# A nanobody against a DUF2490 protein from Spongiibacter

Our target is a DUF2490 domain-containing protein from Spongiibacter, or possibly one domain of it: MTFPWLSARGGKRCIVLCGALLLCPWHAYGKGFLDFNLYPYLDDVESDSVFTLNIGARLSERWSYFGFINFYNQPATAELSETNSYYTEQNLRRQLAAVPSLDLSVQHNMRTGEDNDRLRFGLRWRLNDSSWFRHLFAQLNLTYSLTLHALQIDDRDESVWQLEHSWRWSSPAVSERLYLAGFIDHTFNEDLPEGFPANPMVAELQLGWRLWQQWYAVAEYRLNQYRRQDVNNLALGVEYRVPF

We start from this nanobody of 126 residues: QVQLQESGGGLVQAGGSLRLSCAASERDLDFYVIGWFRQGPGKEREFAAAIDLLFFDFYYADSVKGRFTISRDNDKNTVYLQMNSLKPDDTAVYYCAAADLSVPLDPRDPDDYKYWGQGTQVTVSS

Predicted starting complex, target first:
Amino acid sequence: MTFPWLSARGGKRCIVLCGALLLCPWHAYGKGFLDFNLYPYLDDVESDSVFTLNIGARLSERWSYFGFINFYNQPATAELSETNSYYTEQNLRRQLAAVPSLDLSVQHNMRTGEDNDRLRFGLRWRLNDSSWFRHLFAQLNLTYSLTLHALQIDDRDESVWQLEHSWRWSSPAVSERLYLAGFIDHTFNEDLPEGFPANPMVAELQLGWRLWQQWYAVAEYRLNQYRRQDVNNLALGVEYRVPF
Amino acid sequence: QVQLQESGGGLVQAGGSLRLSCAASERDLDFYVIGWFRQGPGKEREFAAAIDLLFFDFYYADSVKGRFTISRDNDKNTVYLQMNSLKPDDTAVYYCAAADLSVPLDPRDPDDYKYWGQGTQVTVSS
């Protein structure tokens, strides 16, 4: 059973649909942000992401979008299937009326080359909005969510599941200019080529320092266990935020 | 249009605590900066605290750091100012204000805020 707009091989159709959703609801409902990150410095690694655009939007009372696209500084592979130039995730989320701290989550992943496109379905739990934890997270000045994508549809392996941790922290007691934000994606039951961990992680931790208005100096630690080498990286750069 | 209503003001003894509330009518605050300003007797209006509700960035005047805490209700339409260790110098009318994040702004500058509440009186007795 294959739907053209859900097909992992039909990335162009998914891009157009995601773009239409972004533009239409944004105009009608009105609020979102663009978050530009440029990383001209990479640690001792051959290739990694040098530019990230994050996009968030409130599409309606209960529907929200978050996505990003990474651009890489160079293709490092001699393989015909890969001349990596971008990676993108598109997340569509619907808040549950009965349990407002939970969202239904659909995620679509795309990249250049013959990499396996993925469609994930799951639940996102915003712990900082949960009645059980909201006071703790409010005292910590921390937003924290867990996303369980229990169903993954791709061309290779349909039994894979992922747990994502995401957070943002800032504390005026330390500095009003400082934030820490990041995520950990922990993937399970994936059939990977020889030489990779059984349950690989992809993680980022970004420290941001507000320079002036919407400009930030940023440092980002990166872990990517889908790489054979350069699993760890440090990127330094600048961030510019555009709310609208 | 965002309409703001402050509440929770009153009389309190020095060293006491008070929590102010800023409720927004009809609109989600996710894309706003919410600021608290105060005006004491015979003084000009001054910045106290602000929160960026999109990125959760916090701003405090030096005079209130460590004593005041700004926070948001989970319902997303109410912002609180928790005021601890109150001093007579904290006596003022406290105003809640909102600024649209769609333009660059300075959260400490009252001229950058478009919407203002009516104010609530806080009096700290010795």
């Amino acid at each position: 059973m294959t739907f053209p707009w859900l097909s992992a091989r039909g990335g162009k159709r998914c891009i157009v649909l995601c773009g239409a959703l972004l533009l239409c609801p944004w105009h009608a409902y009105g609020k979102g942000f663009l978050d530009f990150n440029l990383y001209p410095y990479l640690d001792d690694v051959e290739s990694d992401s040098v530019f990230t655009l994050n996009i968030g939007a409130r599409l309606s009372e209960r529907w929200s979008y978050f996505g990003f696209i990474n651009f890489y500084n160079q293709p490092a592979t001699a393989e015909l299937s890969e001349t990596n130039s971008y990676y993108t995730e598109q997340n569509l989320r619907r808040q549950l009326a009965a349990v407002p701290s939970l969202d239904l989550s659909v995620q679509h992943n795309m990249r250049t080359g013959e990499d396996n496109d993925r469609l994930r379905f799951g639940l996102r739990w915003r712990l900082n909005d949960s009645s059980w934890f909201r006071h703790l997270f409010a005292q910590l000045n921390l937003t924290y969510s867990l996303t369980l994508h229990a169903l993954q549809i791709d061309d290779r392996d349909e039994s894979v599941w992922q747990l994502e941790h995401s957070w943002r922290w800032s504390s005026p007691a330390v500095s009003e200019r400082l934030y820490l934000a990041g995520f950990i994606d922990h993937t399970f039951n994936e059939d990977l080529p020889e030489g990779f961990p059984a349950n690989p992680m992809v993680a980022e931790l970004q420290l941001g320092w507000r320079l002036w208005q919407q400009w930030y100096a940023v440092a980002e630690y990166r872990l990517n266990q889908y790489r054979r080498q350069d699993v760890n990286n440090l990127a330094l750069g600048v961030e510019y935020r555009v709310p609208f | 249009q965002v309409q703001l209503q402050e509440s929770g003001g009153g009389l309190v003894q020095a060293g006491g605590s008070l929590r102010l509330s800023c409720a927004a009518s009809e609109r989600d605050l996710d894309f706003y900066v919410i600021g608290w300003f105060r005006q004491g007797p015979g003084k000009e209006r001054e910045f106290a605290a602000a929160i960026d509700l999109l990125f959760f960035d916090f701003y405090y005047a030096d005079s209130v750091k460590g004593r005041f805490t700004i926070s948001r209700d989970n319902d997303k339409n109410t912002v609180y100012l928790q005021m601890n260790s109150l001093k007579p110098d904290d006596t003022a009318v406290y105003y809640c204000a909102a600024a649209d994040l769609s333009v660059p702004l300075d959260p400490r500058d009252p001229d950058d805020y478009k919407y203002w509440g009516q104010g609530t009186q806080v009096t700290v007795s010795s």

The site lies mostly on the target's strands, which supply aromatic residues such as Phe33, Tyr216 and Phe244, and the arginines Arg58, Arg168, Arg210 and Arg241. Loops add Lys31, Asn141, Pro172 and Glu176, and helices add Asp129 and Arg134. Numbering runs sequentially along each chain, with no antibody scheme.

Every structure and every effect on binding here comes from computation, and none from experiment. Each trial is compared with the parent, the best design up to that point.

## The CDR1 and CDR3 loops

Trial 1 makes Asp28→Glu + Tyr32→Gln in the binder's CDR1, and the variant ranks worse. One change lengthens an acid, and the other trades an aromatic ring for a flexible amide. Neither the starting design nor this variant can be placed reliably on the target, so we have no contacts to explain the result.

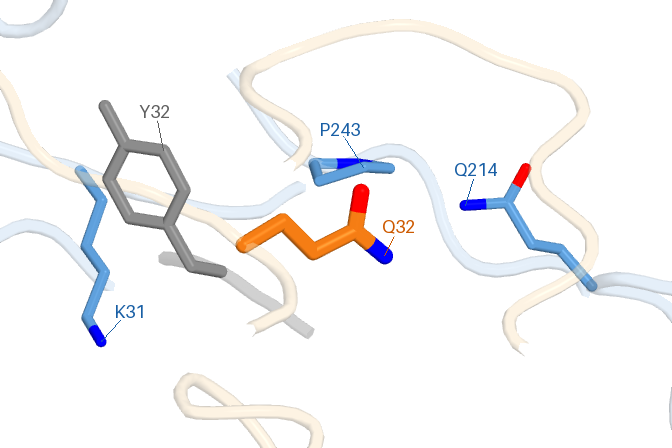
Tyr32→Gln is shown with the target's Lys31, Gln214 and Pro243, with the old side chain in gray, the new one in orange and target residues in blue. Throughout, dashed lines are the polar contacts of just the one model drawn; the discussion ignores those that don't recur across predictions.

Trial 2 is Leu105→Arg, in CDR3. Predicted affinity increases, and this becomes the parent. We now have a pose whose contacts we can read, yet the arginine itself has no lasting partner on the target. Any benefit is presumably indirect, perhaps through the shape of the loop.

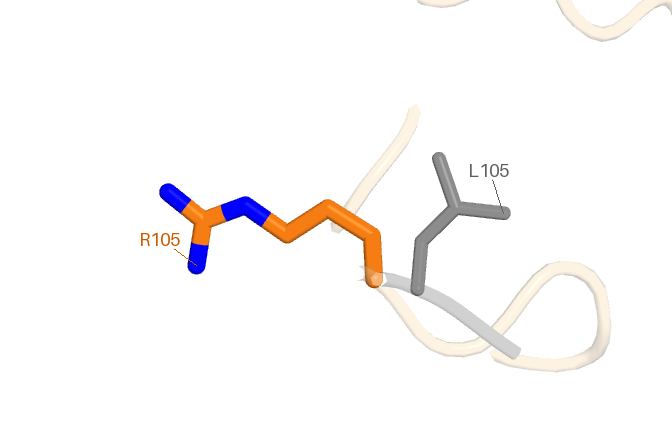
Leu105→Arg is shown with no target residue near enough to draw.

## CDR2 and the target's strands

In trial 3, Asp57→Trp, the modelled interface deteriorates sharply. In the parent, this CDR2 aspartate forms salt bridges with the target's Arg210 and Arg241 and a hydrogen bond with its Tyr216. With tryptophan there, the pose becomes uncertain. A bulky, neutral ring is probably a poor substitute for a carboxylate among arginines.

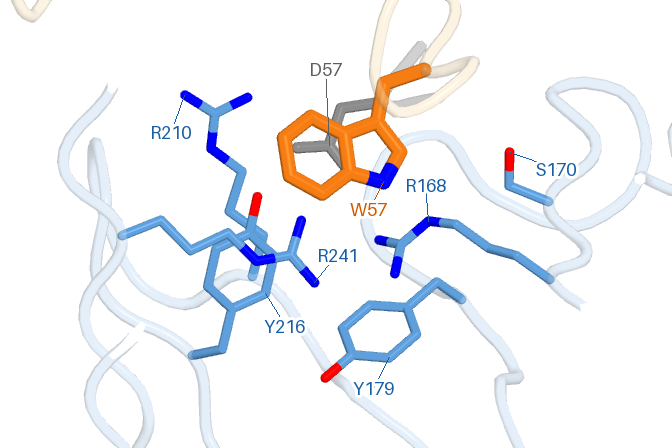
Asp57→Trp is shown among the target's Arg168, Ser170, Tyr179, Arg210, Tyr216 and Arg241.

Trial 4 combines Tyr32→Thr + Phe56→Asn, and the predicted effect is negative. The binder's Tyr32, in CDR1, hydrogen-bonds to the target's Lys31. Its Phe56, in CDR2, rests against the target's Thr143 and makes a backbone hydrogen bond to Ser170. Both rings give way to small polar groups, and the model no longer settles on a pose. We cannot say which change matters more.

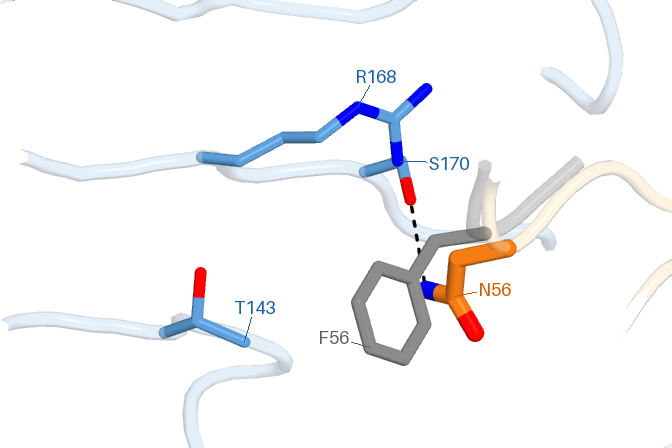
Phe56→Asn is shown beside the target's Thr143, Arg168 and Ser170.

With Leu54→Phe in trial 5, predicted affinity decreases steeply. This CDR2 leucine lies against the target's Phe33, while the variant has no dependable placement. Both side chains are hydrophobic, so the likely problem is shape: a larger, rigid ring may not fit where the branched leucine does.

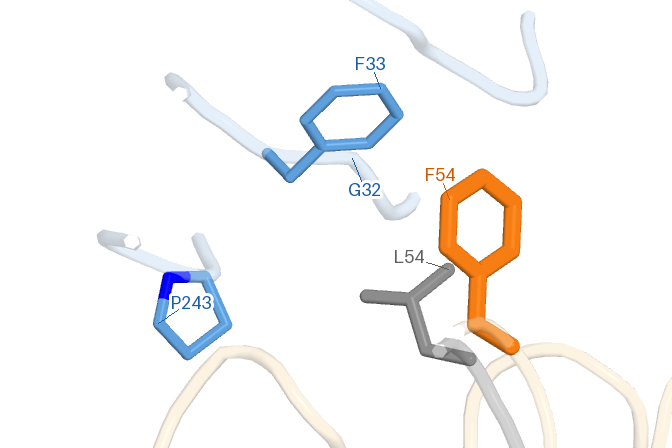
Leu54→Phe is shown next to the target's Gly32, Phe33 and Pro243.

Trial 6 tries Asp57→Glu and ranks about level with the parent, which we keep. Glutamate preserves the salt bridges to the target's Arg210 and Arg241 and the hydrogen bond to Tyr216, and the binder's Phe56 gains contact with the target's Asn141. Set beside the tryptophan result, this suggests that the position needs an acid but tolerates an extra methylene.

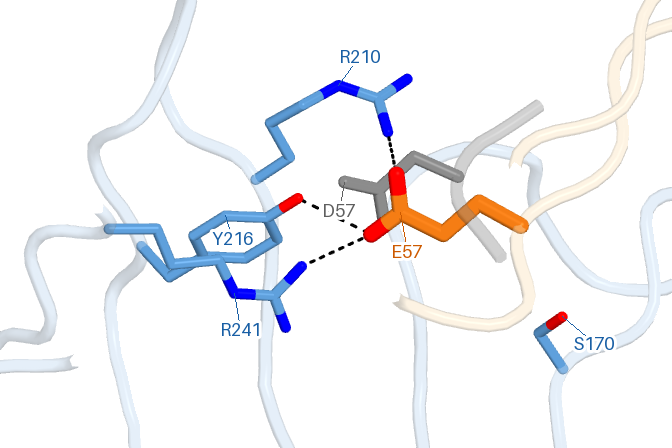
Asp57→Glu is shown with the target's Ser170, Arg210, Tyr216 and Arg241.

## CDR3 at the target's Lys31

Trial 7 brings Asp100→Asn in CDR3, and the design ranks worse. The aspartate forms a salt bridge with the target's Lys31, and without it the pose is in doubt. Asparagine has nearly the same size and shape but is neutral, so we can infer that the charge is what counts here.

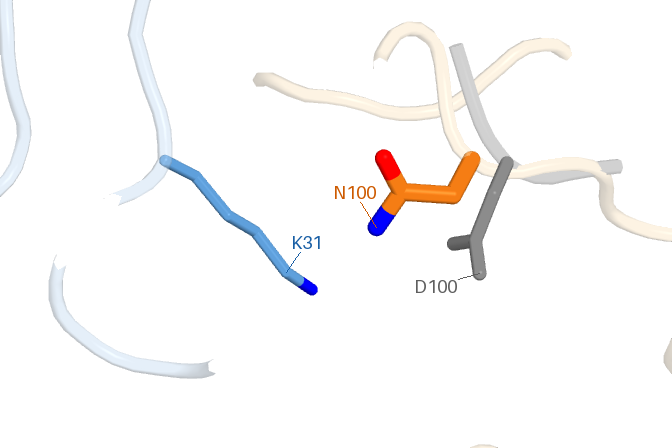
Asp100→Asn is shown with the target's Lys31.

## The aromatic residues of CDR2 and the flanking loops

For Phe55→Trp, trial 8, the modelled interface improves, and we have a new parent. The CDR2 phenylalanine lies against the target's Phe33 and Arg241, with a backbone hydrogen bond to Arg168. Tryptophan keeps all of this and also presses against Arg168. A broad indole suits the flat, charged ends of arginines, which may explain the gain. It comes even though the binder's Tyr32 loses its hydrogen bond to the target's Lys31, and Asp57 its salt bridge to Arg210.

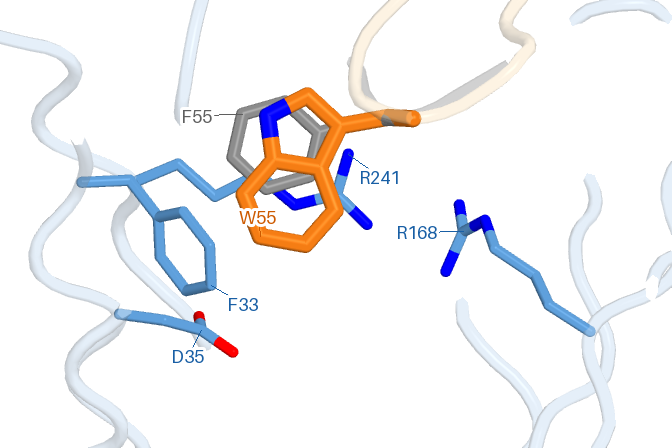
Phe55→Trp is shown among the target's Phe33, Asp35, Arg168 and Arg241.

Trial 9 is Phe58→Arg, also in CDR2, and predicted affinity decreases. The phenylalanine sits against the target's Asn141 and Pro172, whereas arginine holds only the proline. Nearby, backbone hydrogen bonds disappear between the binder's Phe56 and the target's Ser170, and between the binder's Tyr60 and the target's Glu176. The ring may help to seat this whole stretch.

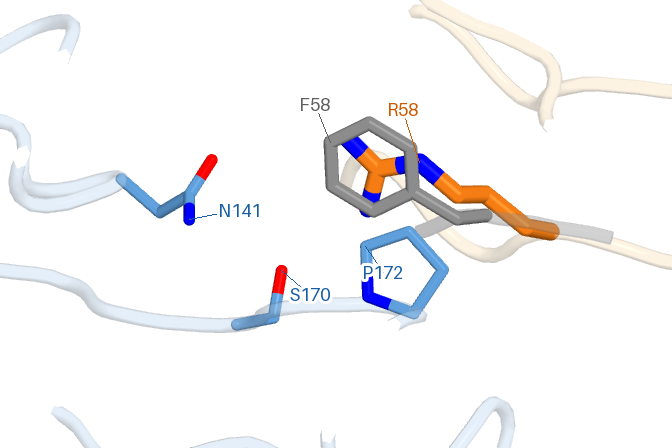
Phe58→Arg is shown beside the target's Asn141, Ser170 and Pro172.

Trial 10 pairs Phe58→Glu + Leu101→Phe, with a strongly negative predicted effect. An acid replaces the ring that meets the target's Asn141 and Pro172. In CDR3, a larger side chain replaces the leucine that touches the target's Pro243. No trustworthy pose remains, and the cause could be lost packing, crowding or both.

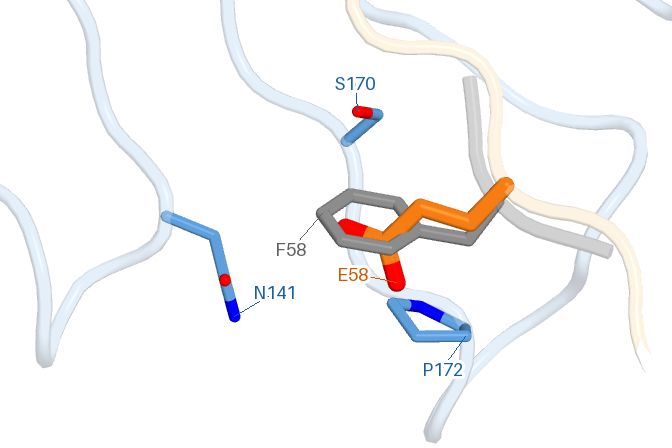
Phe58→Glu is shown with the target's Asn141, Ser170 and Pro172.

Trial 11, Phe58→Ile + Arg108→Asn, ranks worse. Isoleucine stays against the target's Pro172 and gains a backbone hydrogen bond to Arg210, but loses Asn141. In CDR3, Arg108 gives up its salt bridge to the target's Glu176, and asparagine finds no regular partner. The binder's framework Lys65 now pairs with Glu176, apparently without making up the difference. Either change could be responsible.

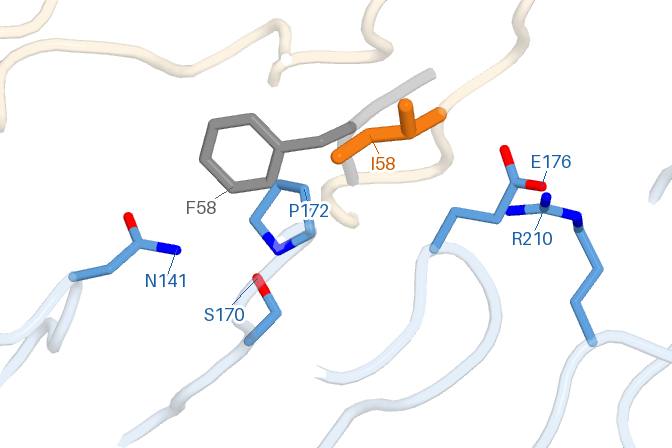
Phe58→Ile is shown with the target's Asn141, Ser170, Pro172, Glu176 and Arg210.

## CDR1 and CDR3 near the ends of the target chain

In trial 12 we have Phe31→Ile + Ser102→Gly, and the modelled interface deteriorates badly. The binder's Phe31, in CDR1, spreads across the target's Lys31, Gly32 and Arg58, while Ser102, in CDR3, touches the target's terminal Phe244. The variant cannot be positioned with confidence. Isoleucine offers less flat surface, and glycine removes a side chain and may loosen the loop, but this trial cannot separate those effects.

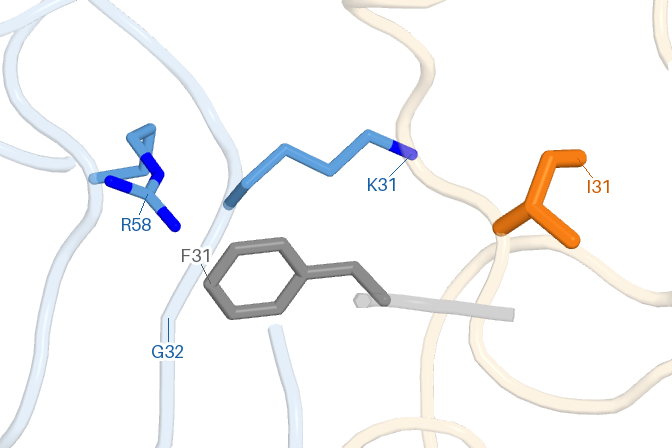
Phe31→Ile, with the variant laid onto the parent's pose, is shown beside the target's Lys31, Gly32 and Arg58.

## CDR2 and CDR3 around the arginine patch

Trial 13 makes Tyr59→Asp in CDR2, and the predicted effect is negative. The tyrosine leans on the target's Arg210, so an acid might seem a natural replacement. Instead, the aspartate lands close to the target's Glu176, which has the same charge. Lost packing and repulsion plausibly outweigh the salt bridge that appears between the binder's Lys65 and Glu176.

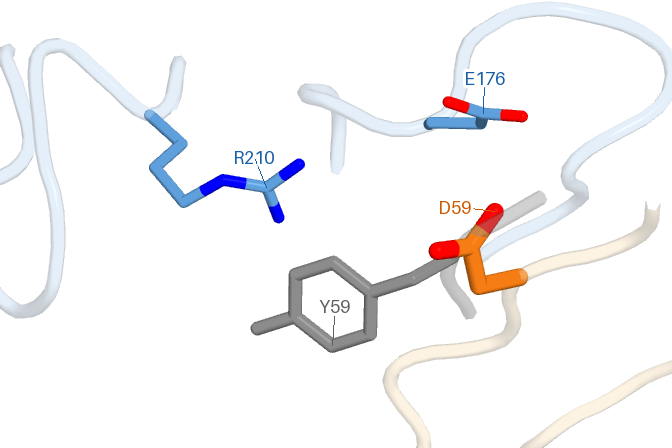
Tyr59→Asp is shown with the target's Glu176 and Arg210.

With Phe58→Lys in trial 14, predicted affinity decreases. Lysine keeps the contact with the target's Pro172 and hydrogen-bonds to Asn141, where the ring simply lay against it. A new hydrogen bond, then, need not be a gain. Together with the other variants here, this suggests that the surface prefers a flat ring.

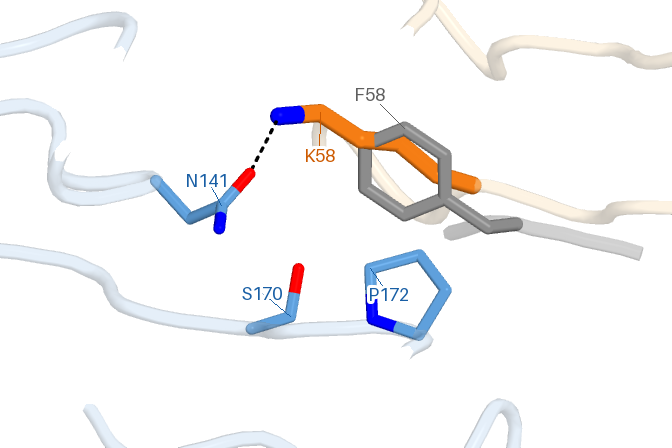
Phe58→Lys is shown beside the target's Asn141, Ser170 and Pro172.

Trial 15, Trp55→Phe + Val103→Ile, ranks worse. Phenylalanine retains the target's Phe33 and Arg241 and the backbone hydrogen bond to Arg168, but no longer packs against that arginine. At CDR3 position 103, neither side chain engages the target consistently. Since trial 8 isolates the same swap at position 55 in reverse, losing the indole is the likelier cause.

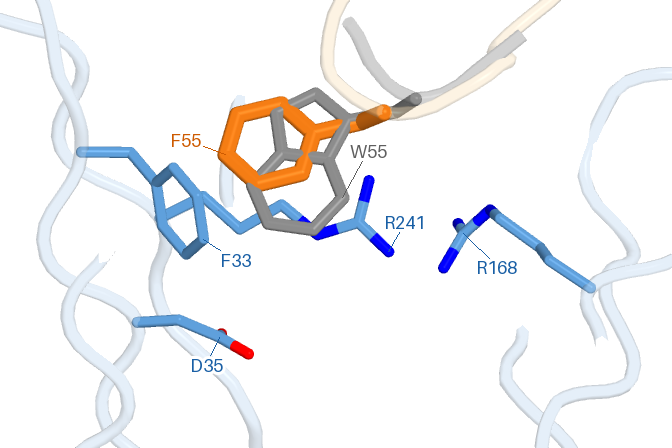
Trp55→Phe is shown among the target's Phe33, Asp35, Arg168 and Arg241.

Trial 16 joins Asp57→Glu + Pro104→Leu. Predicted affinity increases, and both changes are carried forward. In this parent, Asp57 pairs with the target's Arg168 and Arg241. Glutamate pairs with Arg210 and Arg241, keeps the hydrogen bond to Tyr216 and also rests against that ring. In CDR3, Pro104 has no persistent contact, and leucine only grazes the target's Gln214. The binder's Lys65 also gains a salt bridge to the target's Glu176.

Glutamate alone made no real difference in trial 6, before Trp55 arrived. Its reach may matter more beside the tryptophan, or replacing the proline may relax CDR3, so neither change gets sole credit.

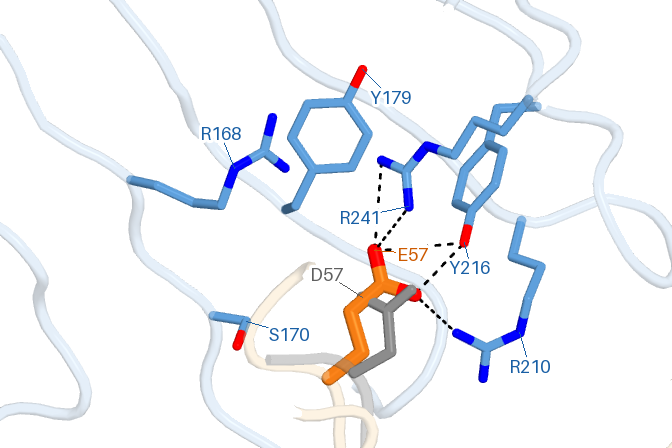
Asp57→Glu is shown among the target's Arg168, Ser170, Tyr179, Arg210, Tyr216 and Arg241.

## The whole interface

The best design carries Phe55→Trp + Asp57→Glu + Pro104→Leu + Leu105→Arg: QVQLQESGGGLVQAGGSLRLSCAASERDLDFYVIGWFRQGPGKEREFAAAIDLLWFEFYYADSVKGRFTISRDNDKNTVYLQMNSLKPDDTAVYYCAAADLSVLRDPRDPDDYKYWGQGTQVTVSS

It ranks far better than the start, and its predicted interface is moderately confident.

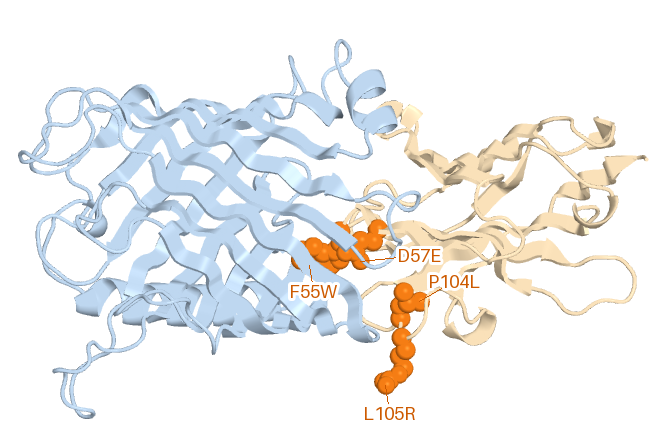
The whole final complex is shown with the target in pale blue, the binder in pale orange and the side chains that differ from the start as orange spheres.

## What this target wants from a binder

The predictions favor an interface centred on CDR2, with an acid at binder position 57 facing the target's Arg210, Arg241 and Tyr216. Around it, they favor leucine at 54 against Phe33, tryptophan at 55 against Phe33, Arg168 and Arg241, phenylalanine at 58 against Asn141 and Pro172, and tyrosine at 59 against Arg210.

In CDR3, they favor a negative charge at 100 for the target's Lys31, and arginine at 105 for reasons the contacts leave unexplained. The binder's Asp28, Phe31, Tyr32, Phe56, Leu101, Ser102 and Arg108 also meet the target and look worth keeping, though each is changed only in a pair. The same caution applies to Leu104. Further salt bridges, never tested directly, link the binder's Asp30, Lys65 and Asp75 to the target's Arg58, Glu176 and Arg134, respectively.

What the predictions disfavor is a larger ring at 54, a bulky neutral residue at 57, a charged chain in place of the ring at 58, an acid at 59 near the target's Glu176, and neutralizing position 100.